Researcher: A protein surface mixes charged groups, which are costly to bury without a partner, with greasy patches that need a close fit. How can a nanobody satisfy both on the SKP1 component POZ domain-containing protein of Marchantia polymorpha?

The target sequence is: MDTEYTLKSGDGKMFEVGMEVVSHCQLLQFVIEDTCSSLIPTPMVNGETLRDFIKLAKAMDSHPEICKEYLLNVDLPILVQLIAAADYLICTKFLELAVKVANDRVSEESCLDMLNKHLSPSRSGHYANILVEMRSMKV

The starting nanobody, numbered sequentially rather than by an antibody scheme, is: QVQLQESGGGLVQAGGSLRLSCKASGIISGIGSTTWYRQAPGKERELVALILGKDYTATVDSVKGRFTISRDNVQNTVYLEMNNLKPEDTAVYYCNADDVDSVKTYWGQGTQVTVSS

A model of the two together, with the target as the first chain:
């Protein structure tokens, strides 16, 4: 039996997902375990961002190169929204990829500013430290 | 309800071209993010190409440079242009798409592509 869950975006759009998406997102796993509900509100993620996140999450295991290429080419505001969504949903694998792409696309100052504006203080600090280490290794 | 119909498949010689269509019918606000998959006999369904958001497209490495995905928002149709076809491209091709306002995704019935050597 395929169990499907319904994600509700902040603007009320509804998307049906299975474990291939849920398995990437610790927040969704916690909500499912805690409530036993098949409807999961995600009020911090709008419908456009959630739609694209879901498609990318489905591709992440088999074709991570598609996810990376999308993140490299998408408009910067959209990249920021996806980083914020991955942070909110606690999707560590996606989040690490998206932050590394942001580091490659923008100056260190801009990347740190973006992280500080859109991530929790503990997550912003964590990824800022990773980015500093990655940049020092490029020498 | 919304239905997706694939068309444009058929038999073609190696090196040939086909253009697949995925057309949405029924009450639809607009065809949204769309993925083409294919499934060869005895194999798992695999991703071929996708279009996300307004105009971002990508194809998997095995078809890069040969296949192109595009969308016509007036016709509510997504296309997969397949060039320089090879026998290993033989499969049933499926589209999976959403409506920009819909609550779920939709699958088509599939269209057979057969590439002879």
């Amino acid at each position: 039996m395929d169990t499907e869950y319904t994600l509700k975006s902040g603007d009320g759009k509804m998307f049906e997902v299975g474990m291939e998406v849920v398995s990437h997102c610790q927040l969704l796993q916690f909500v499912i375990e805690d409530t036993c509900s098949s409807l999961i509100p995600t009020p911090m993620v709008n419908g456009e961002t959630l739609r694209d996140f879901i498609k990318l999450a489905k591709a992440m295991d088999s074709h991570p190169e598609i996810c990376k290429e999308y993140l490299l080419n998408v408009d910067l505001p959209i990249l920021v929204q996806l980083i914020a969504a991955a942070d909110y949903l606690i999707c560590t694998k996606f989040l690490e990829l998206a932050v590394k792409v942001a580091n490659d696309r923008v100056s260190e100052e801009s990347c740190l500013d973006m992280l500080n504006k859109h991530l929790s203080p503990s997550r912003s600090g964590h990824y800022a430290n990773i980015l500093v280490e990655m940049r020092s290794m490029k020498v | 309800q919304v239905q997706l119909q694939e068309s444009g498949g058929g038999l073609v010689q190696a090196g040939g071209s086909l253009r697949l269509s995925c057309k949405a019918s029924g009450i639809i606000s607009g065809i949204g993010s769309t993925t083409w998959y294919r499934q060869a006999p005895g194999k798992e369904r695999e991703l071929v190409a996708l279009i996300l958001g307004k105009d971002y497209t990508a194809t998997v490495d095995s078809v890069k440079g040969r296949f192109t995905i595009s969308r016509d928002n007036v016709q509510n149709t997504v296309y997969l242009e397949m060039n320089n076809l090879k026998p290993e491209d033989t499969a049933v091709y499926y589209c999976n798409a959403d409506d920009v306002d819909s609550v779920k995704t939709y699958w088509g019935q599939g269209t057979q592509v057969t590439v002879s050597s």

Modeller: The starting design has no reliably predicted pose. All structures and effects here are computed, not measured. Mutations are always in the binder, and the best design so far is the parent sequence.

Researcher: What comes of Asp98 to Trp with Asp101 to Val, two CDR3 residues without defined contacts?

Modeller: Predicted binding is reduced, so the parent stays. The pose remains uncertain, leaving no trustworthy contacts to explain why.

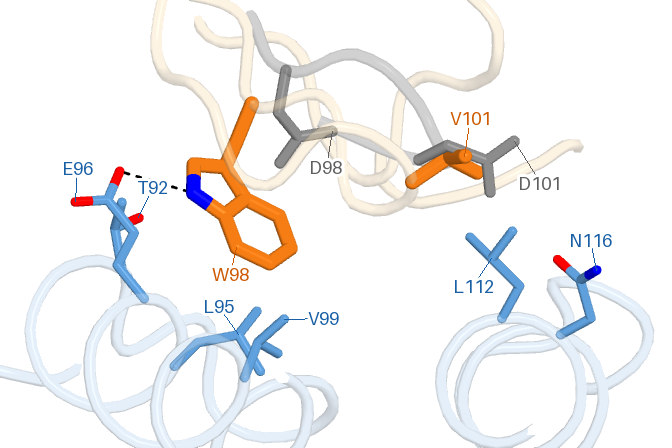
Asp98 to Trp and Asp101 to Val near target Leu95, Glu96 and Val99, with the old binder overlaid on the new pose (old side chains gray, new orange, target blue). The close-ups each come from a single predicted structure, whose polar contacts are dashed; a bond that most other predictions lack is treated as absent in the text.

Researcher: And Val100 to Tyr with Val103 to Gly, also in CDR3 and without known partners?

Modeller: Predicted binding is improved, and both enter the parent. A pose emerges, with the Tyr100 backbone hydrogen-bonding to target Arg51 and Gly103 grazing target Lys13, Met14, Phe15 and Arg51. Glycine may let the loop approach that strand, though neither mutation is isolated.

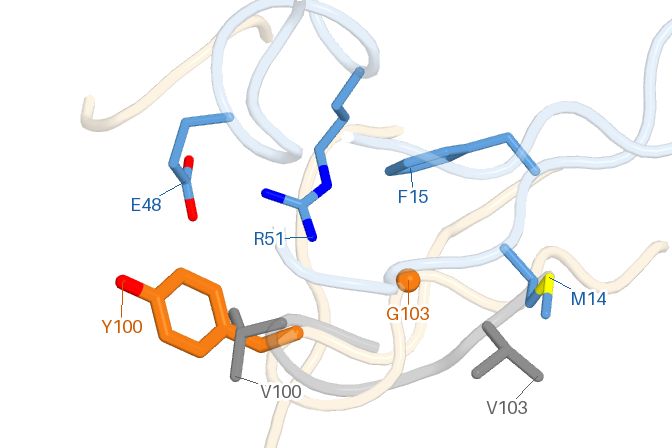
Val100 to Tyr and Val103 to Gly by target Met14, Phe15, Glu48 and Arg51, with the old binder overlaid on the new pose.

Researcher: What about Tyr100 to Phe, given that backbone bond, plus Thr105 to Val, where the threonine brushes target Glu16?

Modeller: Predicted binding is essentially unchanged, and neither is kept. Phe100 retains the bond, suggesting the hydroxyl is dispensable, while Val105 only skims target Thr3 and Glu16.

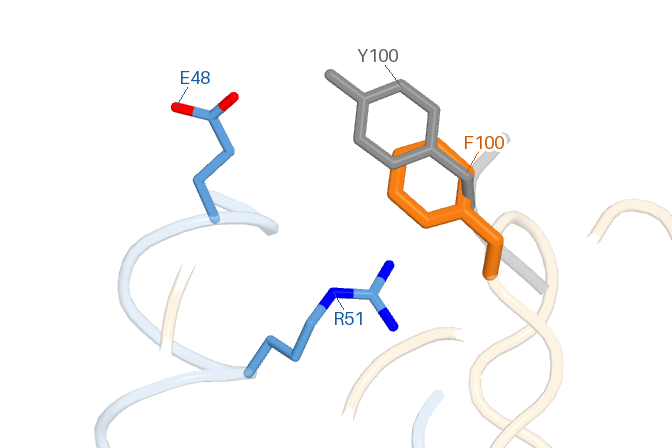
Tyr100 to Phe beside target Glu48 and Arg51.

Researcher: Leu50 in CDR2 rests against target Ile66, and the Asp101 backbone bonds to target Lys13. Suppose we take Leu50 to Phe and Asp101 to Tyr?

Modeller: That is predicted to diminish binding sharply, and is dropped. The pose becomes unreliable; perhaps one of the rings does not fit.

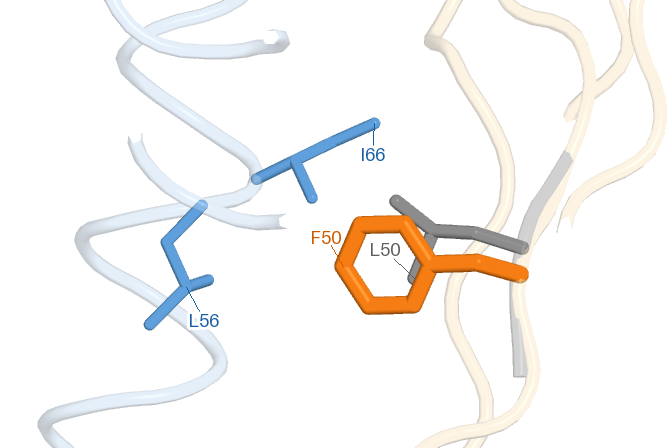
Leu50 to Phe near target Leu56 and Ile66.

Researcher: In CDR2, Leu52 lies against target Lys55, Leu56 and Tyr70, while Lys54 has no lasting partner. How do Leu52 to Phe and Lys54 to Asn fare?

Modeller: Together they are predicted to boost binding greatly, and both are carried forward. Phe52 adds target Asp52 to the leucine's contacts, and Asn54 lightly touches target Tyr70 and Val74. Hydrogen bonds rearrange, with binder Thr35 replacing Asn96 as a partner of target Lys55. The ring plausibly fills this hydrophobic patch better, but the credit belongs to the pair.

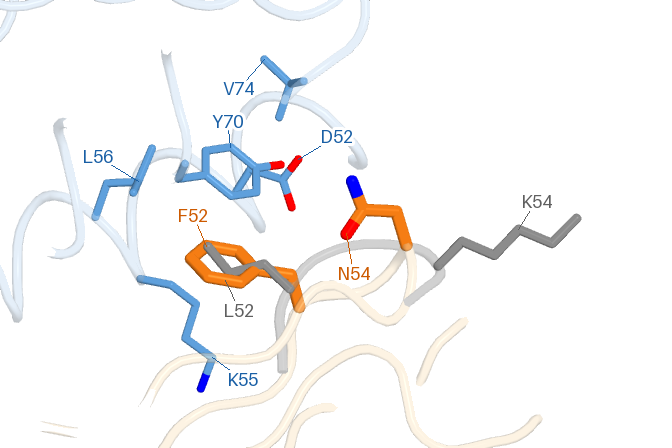
Leu52 to Phe and Lys54 to Asn among target Asp52, Lys55, Leu56, Tyr70 and Val74.

Researcher: Given those light contacts and the bond from Asp101 to target Lys13, what of Asn54 to Asp with Asp101 to Glu?

Modeller: Predicted binding is greatly reduced, so the parent stands. Glu101 and binder Tyr100 both lose their backbone bonds to Lys13. Asp54 keeps the light contacts, but may pay for placing a charge beside nonpolar groups.

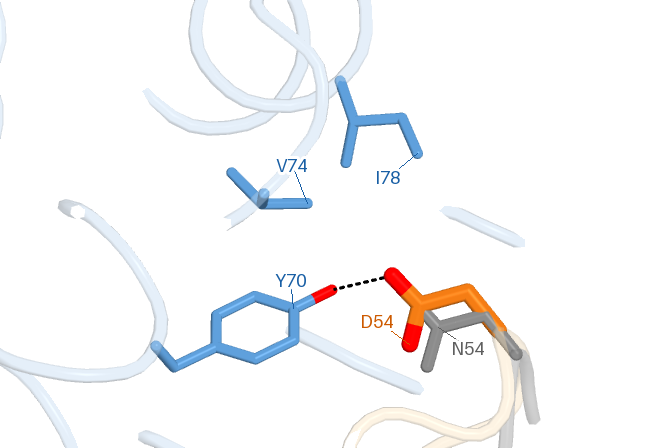
Asn54 to Asp near target Tyr70, Val74 and Ile78.

Researcher: Ser33 in CDR1 nestles against target Arg51 and Lys55, and Thr59 in CDR2 grazes target Ile66. What about Ser33 to Thr and Thr59 to Phe?

Modeller: A large drop in predicted binding rules them out. Thr33 loses Arg51, binder Phe52 loses Lys55, and Phe59 gains no real packing. The added methyl at 33 may crowd its neighbours.

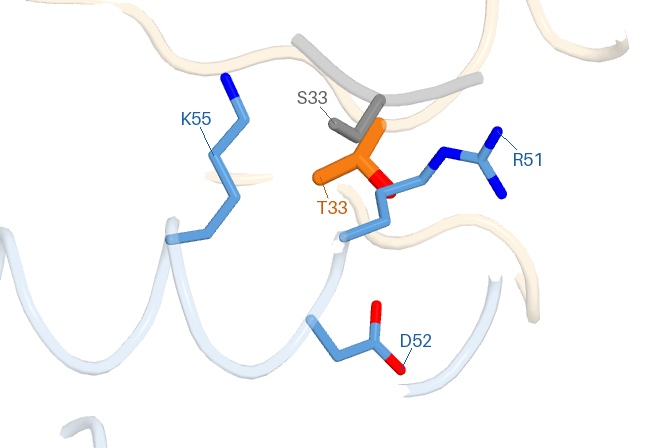
Ser33 to Thr beside target Arg51, Asp52 and Lys55.

Researcher: Phe52 sits in its patch, and binder Tyr56 leans on target Tyr70 and Asn73. Can we move a hydroxyl, with Phe52 to Tyr and Tyr56 to Phe?

Modeller: Predicted binding falls steeply, and the swap is discarded. No dependable pose remains. Burying a hydroxyl at 52 could be costly, though the loss at 56 may also matter.

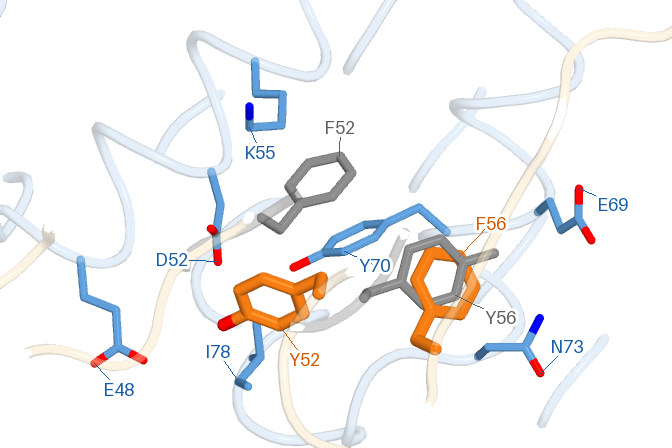
Phe52 to Tyr and Tyr56 to Phe around target Asp52, Lys55, Tyr70 and Asn73.

Researcher: Consider Ser33 to Gln, against target Arg51 and Lys55, with Lys104 to Leu in CDR3, where the lysine pairs backbone to backbone with target Met14.

Modeller: These are predicted to diminish binding heavily, and neither stays. Leu104 keeps the pairing. Gln33 hydrogen-bonds to target Asp52, but binder Phe52 loses contact with that residue, so the longer side chain may intrude.

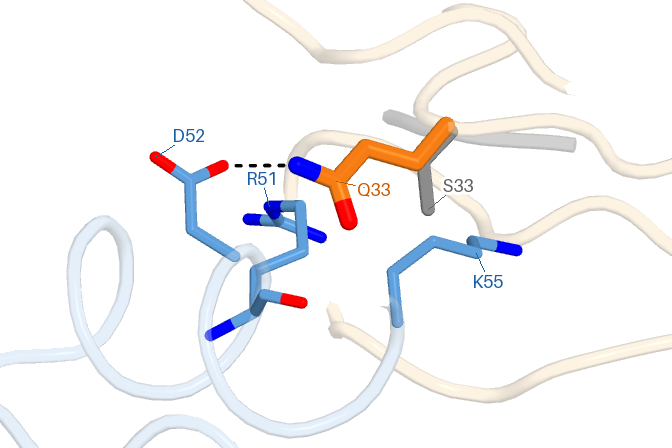
Ser33 to Gln among target Arg51, Asp52 and Lys55.

Researcher: Leu50 now only brushes target Ile66, and Ser102 in CDR3 also pairs with the target Met14 backbone. What do Leu50 to Met and Ser102 to Leu do?

Modeller: They leave predicted binding about level, and the parent is retained. Met50 reaches target Lys55. Leu102 preserves the pairing, probably because it needs only main-chain atoms.

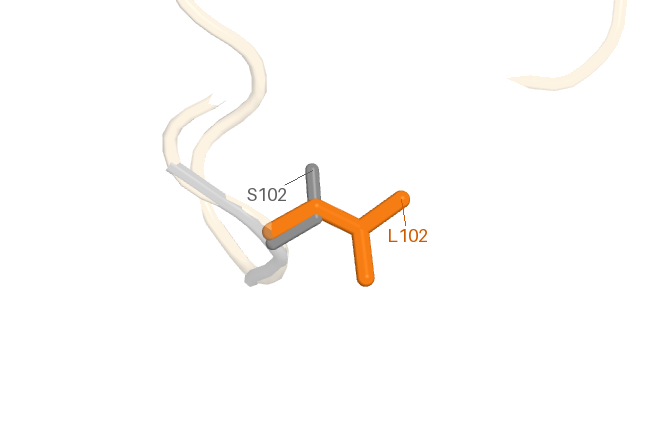
Ser102 to Leu, with no target residue near enough to draw.

Researcher: Gly53 in CDR2 skims target Arg51 and Asp52. How about Gly53 to Ser, with Lys104 to Arg at the Met14 pairing?

Modeller: Predicted binding is improved, and this becomes the parent. Ser53 hydrogen-bonds to target Glu48, while Arg104 maintains the pairing. The new bond is a plausible cause, although arginine may contribute.

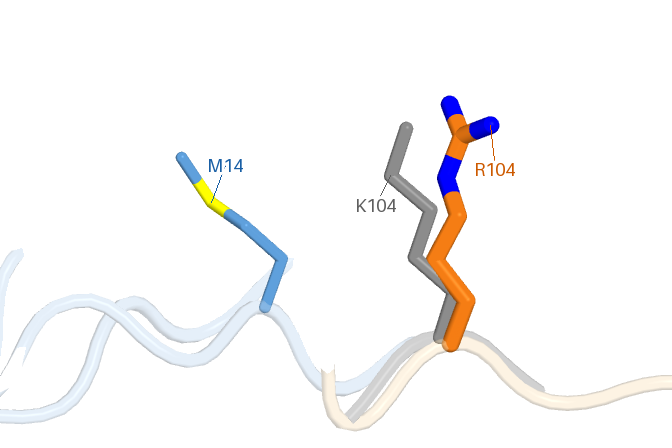
Lys104 to Arg beside target Met14.

Researcher: Tyr100 now rests on target Glu48, its backbone bonded to target Lys13 and Arg51, and Thr105 still grazes target Glu16. What follows from Tyr100 to His and Thr105 to Lys?

Modeller: Predicted binding is much reduced, and both are rejected. His100 keeps only the Arg51 bond. Lys105 bonds to the Glu16 backbone but approaches target Lys58, so repulsion may compound the lost packing.

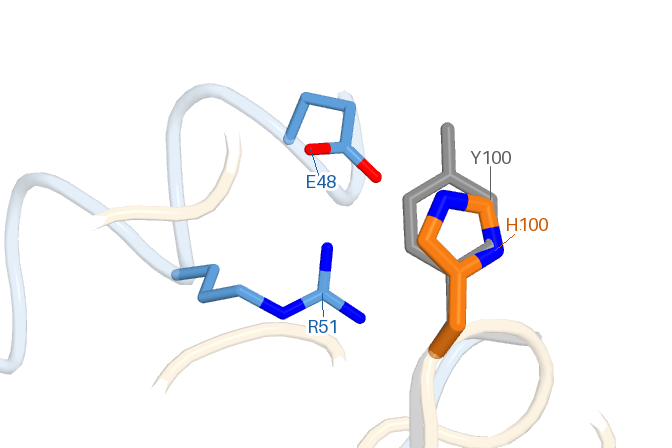
Tyr100 to His near target Glu48 and Arg51.

Researcher: In this parent, Ser33 adds a hydrogen bond to target Lys55, and Asn54 makes one to target Tyr70. What about Ser33 to Asn with Asn54 to Asp?

Modeller: The pair is predicted to diminish binding strongly, so it goes no further. Asn33 bonds to target Asp52 and the Arg51 backbone instead of Lys55. Asp54 loses its bond, and binder Ser53 and Tyr100 let go of target Glu48. The new bonds seem to come at the expense of the wider network.

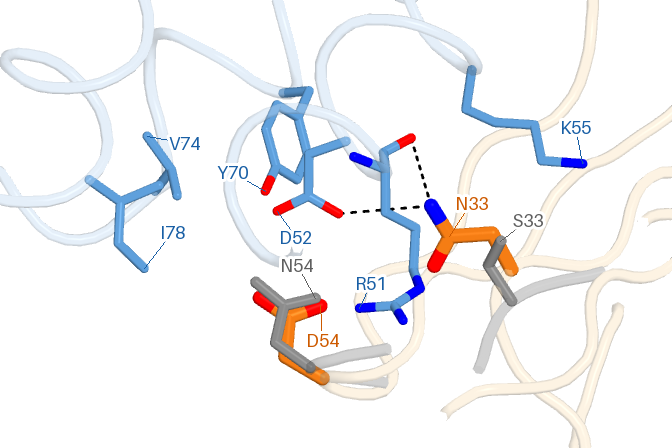
Ser33 to Asn and Asn54 to Asp near target Arg51, Asp52, Lys55 and Tyr70.

Researcher: And Asn54 to Asp with Tyr56 to Val, where both old residues contact target Tyr70 and the tyrosine also meets Asn73?

Modeller: Predicted binding is far weaker, and the parent holds. Asp54 keeps the hydrogen bond and meets target Ile78, and Val56 retains both partners. However, binder Thr35 and Phe52 lose target Lys55, suggesting a shifted fit.

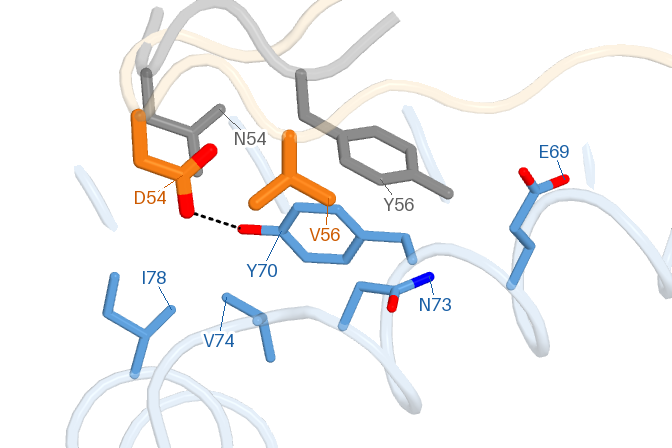
Asn54 to Asp and Tyr56 to Val by target Tyr70, Asn73 and Ile78.

Researcher: Gly32 in CDR1 just reaches target Arg51, and Asp101 bonds to target Lys13. What happens with Gly32 to His and Asp101 to Phe?

Modeller: Predicted binding drops substantially, so neither is adopted. His32 presses on Arg51 and salt bridges appear elsewhere, but Phe101 and binder Tyr100 lose their Lys13 bonds, and binder Ser53 loses target Glu48. Added bulk may displace the loops.

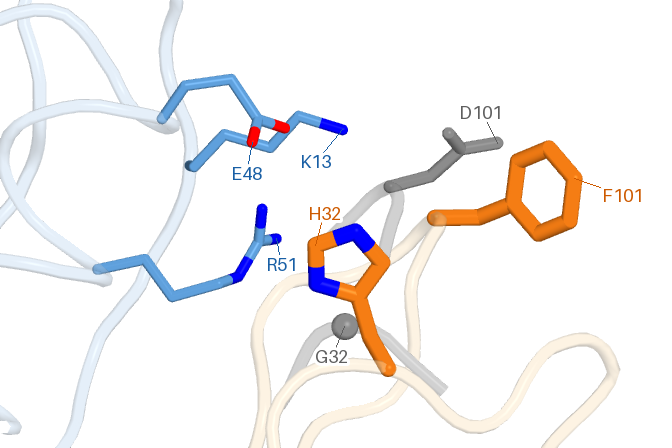
Gly32 to His and Asp101 to Phe near target Lys13, Glu48 and Arg51.

Researcher: What of Asp101 to His and Ser102 to Met, at the backbone bonds to target Lys13 and Met14?

Modeller: Predicted binding is effectively unchanged, and the parent remains. Both bonds survive, so a negative charge at 101 appears unnecessary. Binder Arg104 gains a salt bridge to target Glu16, perhaps offsetting Tyr100 leaving target Glu48.

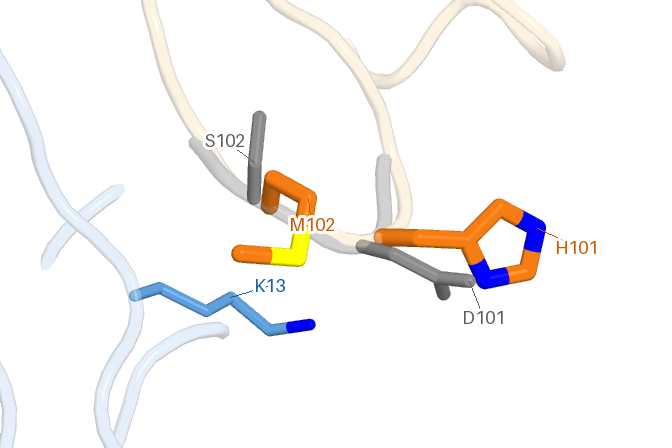
Asp101 to His and Ser102 to Met, with target Lys13.

Researcher: Suppose we take Gly32 to Arg, beside target Arg51, and Ser102 to Gly, at the Met14 pairing?

Modeller: Predicted binding is reduced, and both are set aside. Gly102 still pairs. Arg32 forms a salt bridge with target Glu48 but crowds the like-charged Arg51, and binder Ser33 and Tyr100 lose packing, which may outweigh the bridge.

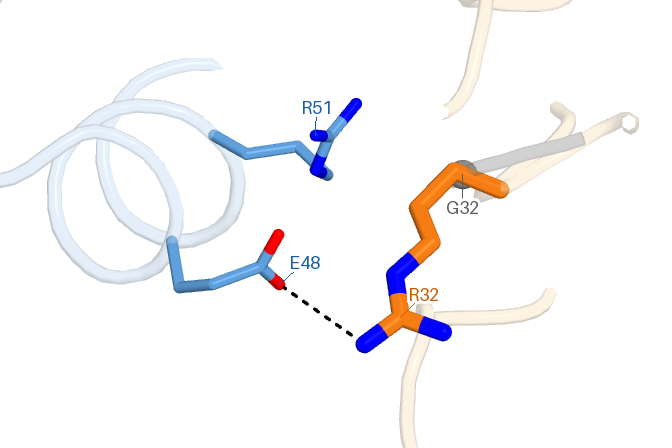
Gly32 to Arg near target Glu48 and Arg51.

Researcher: And Ser33 to Asn with Arg104 to His, where the old residues bond to target Lys55 and Met14 respectively?

Modeller: They are predicted to diminish binding severely, and are not kept. Asn33 trades its Lys55 bond for one to target Asp52, and His104 loses the backbone pairing. Either change could be responsible.

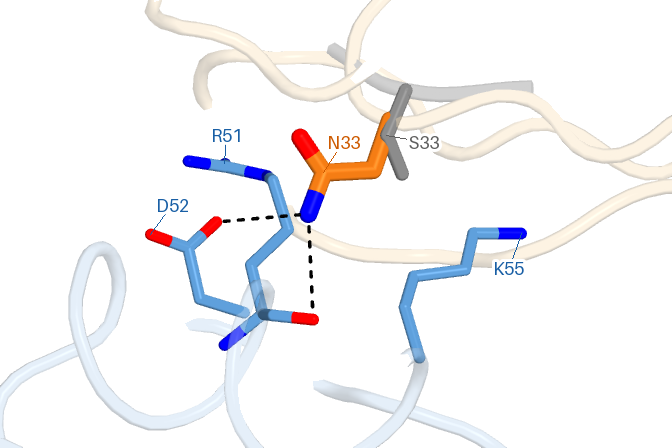
Ser33 to Asn among target Arg51, Asp52 and Lys55.

Researcher: Which design comes out best overall?

Modeller: The one carrying Phe52, Ser53, Asn54, Tyr100, Gly103 and Arg104. It has a confident modelled interface and far better predicted binding than the start.

Its sequence is: QVQLQESGGGLVQAGGSLRLSCKASGIISGIGSTTWYRQAPGKERELVALIFSNDYTATVDSVKGRFTISRDNVQNTVYLEMNNLKPEDTAVYYCNADDYDSGRTYWGQGTQVTVSS

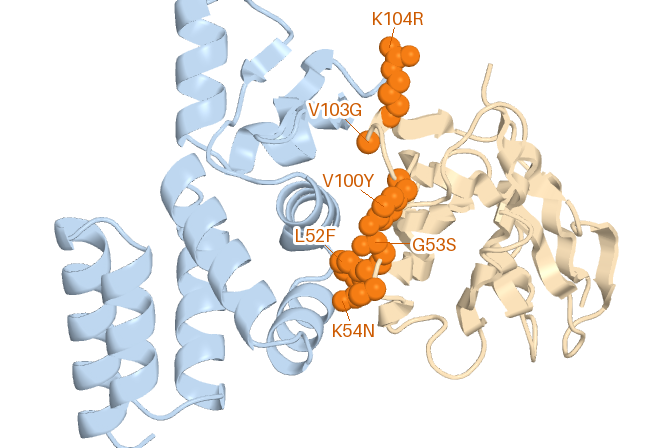
The whole complex, target pale blue and binder pale orange, with side chains that differ from the start as orange spheres.

Researcher: So what does this target want from a binder?

Modeller: On its helices, the predictions favor Phe52 against target Leu56 and Tyr70, with neutral Asn54 and aromatic Tyr56 alongside. They favor small hydroxyl side chains at binder 33, 35 and 53, bonding to target Lys55 and Glu48, while binder Asp98 forms a salt bridge with target Arg51.

Along the strand at target Lys13 and Met14, they favor CDR3 backbone bonds, with Tyr or Phe at 100, Gly at 103 and Arg or Lys at 104. Position 102 appears tolerant, and 101 accepts Asp or His.

They disfavor bulk at binder 32 or 33, Asp at 54, Phe or Tyr at 101, and positive charges near target Arg51 or Lys58. Because the mutations come in pairs, these preferences are inferences, firmest for keeping Ser33 and avoiding Asp54, where the pattern repeats.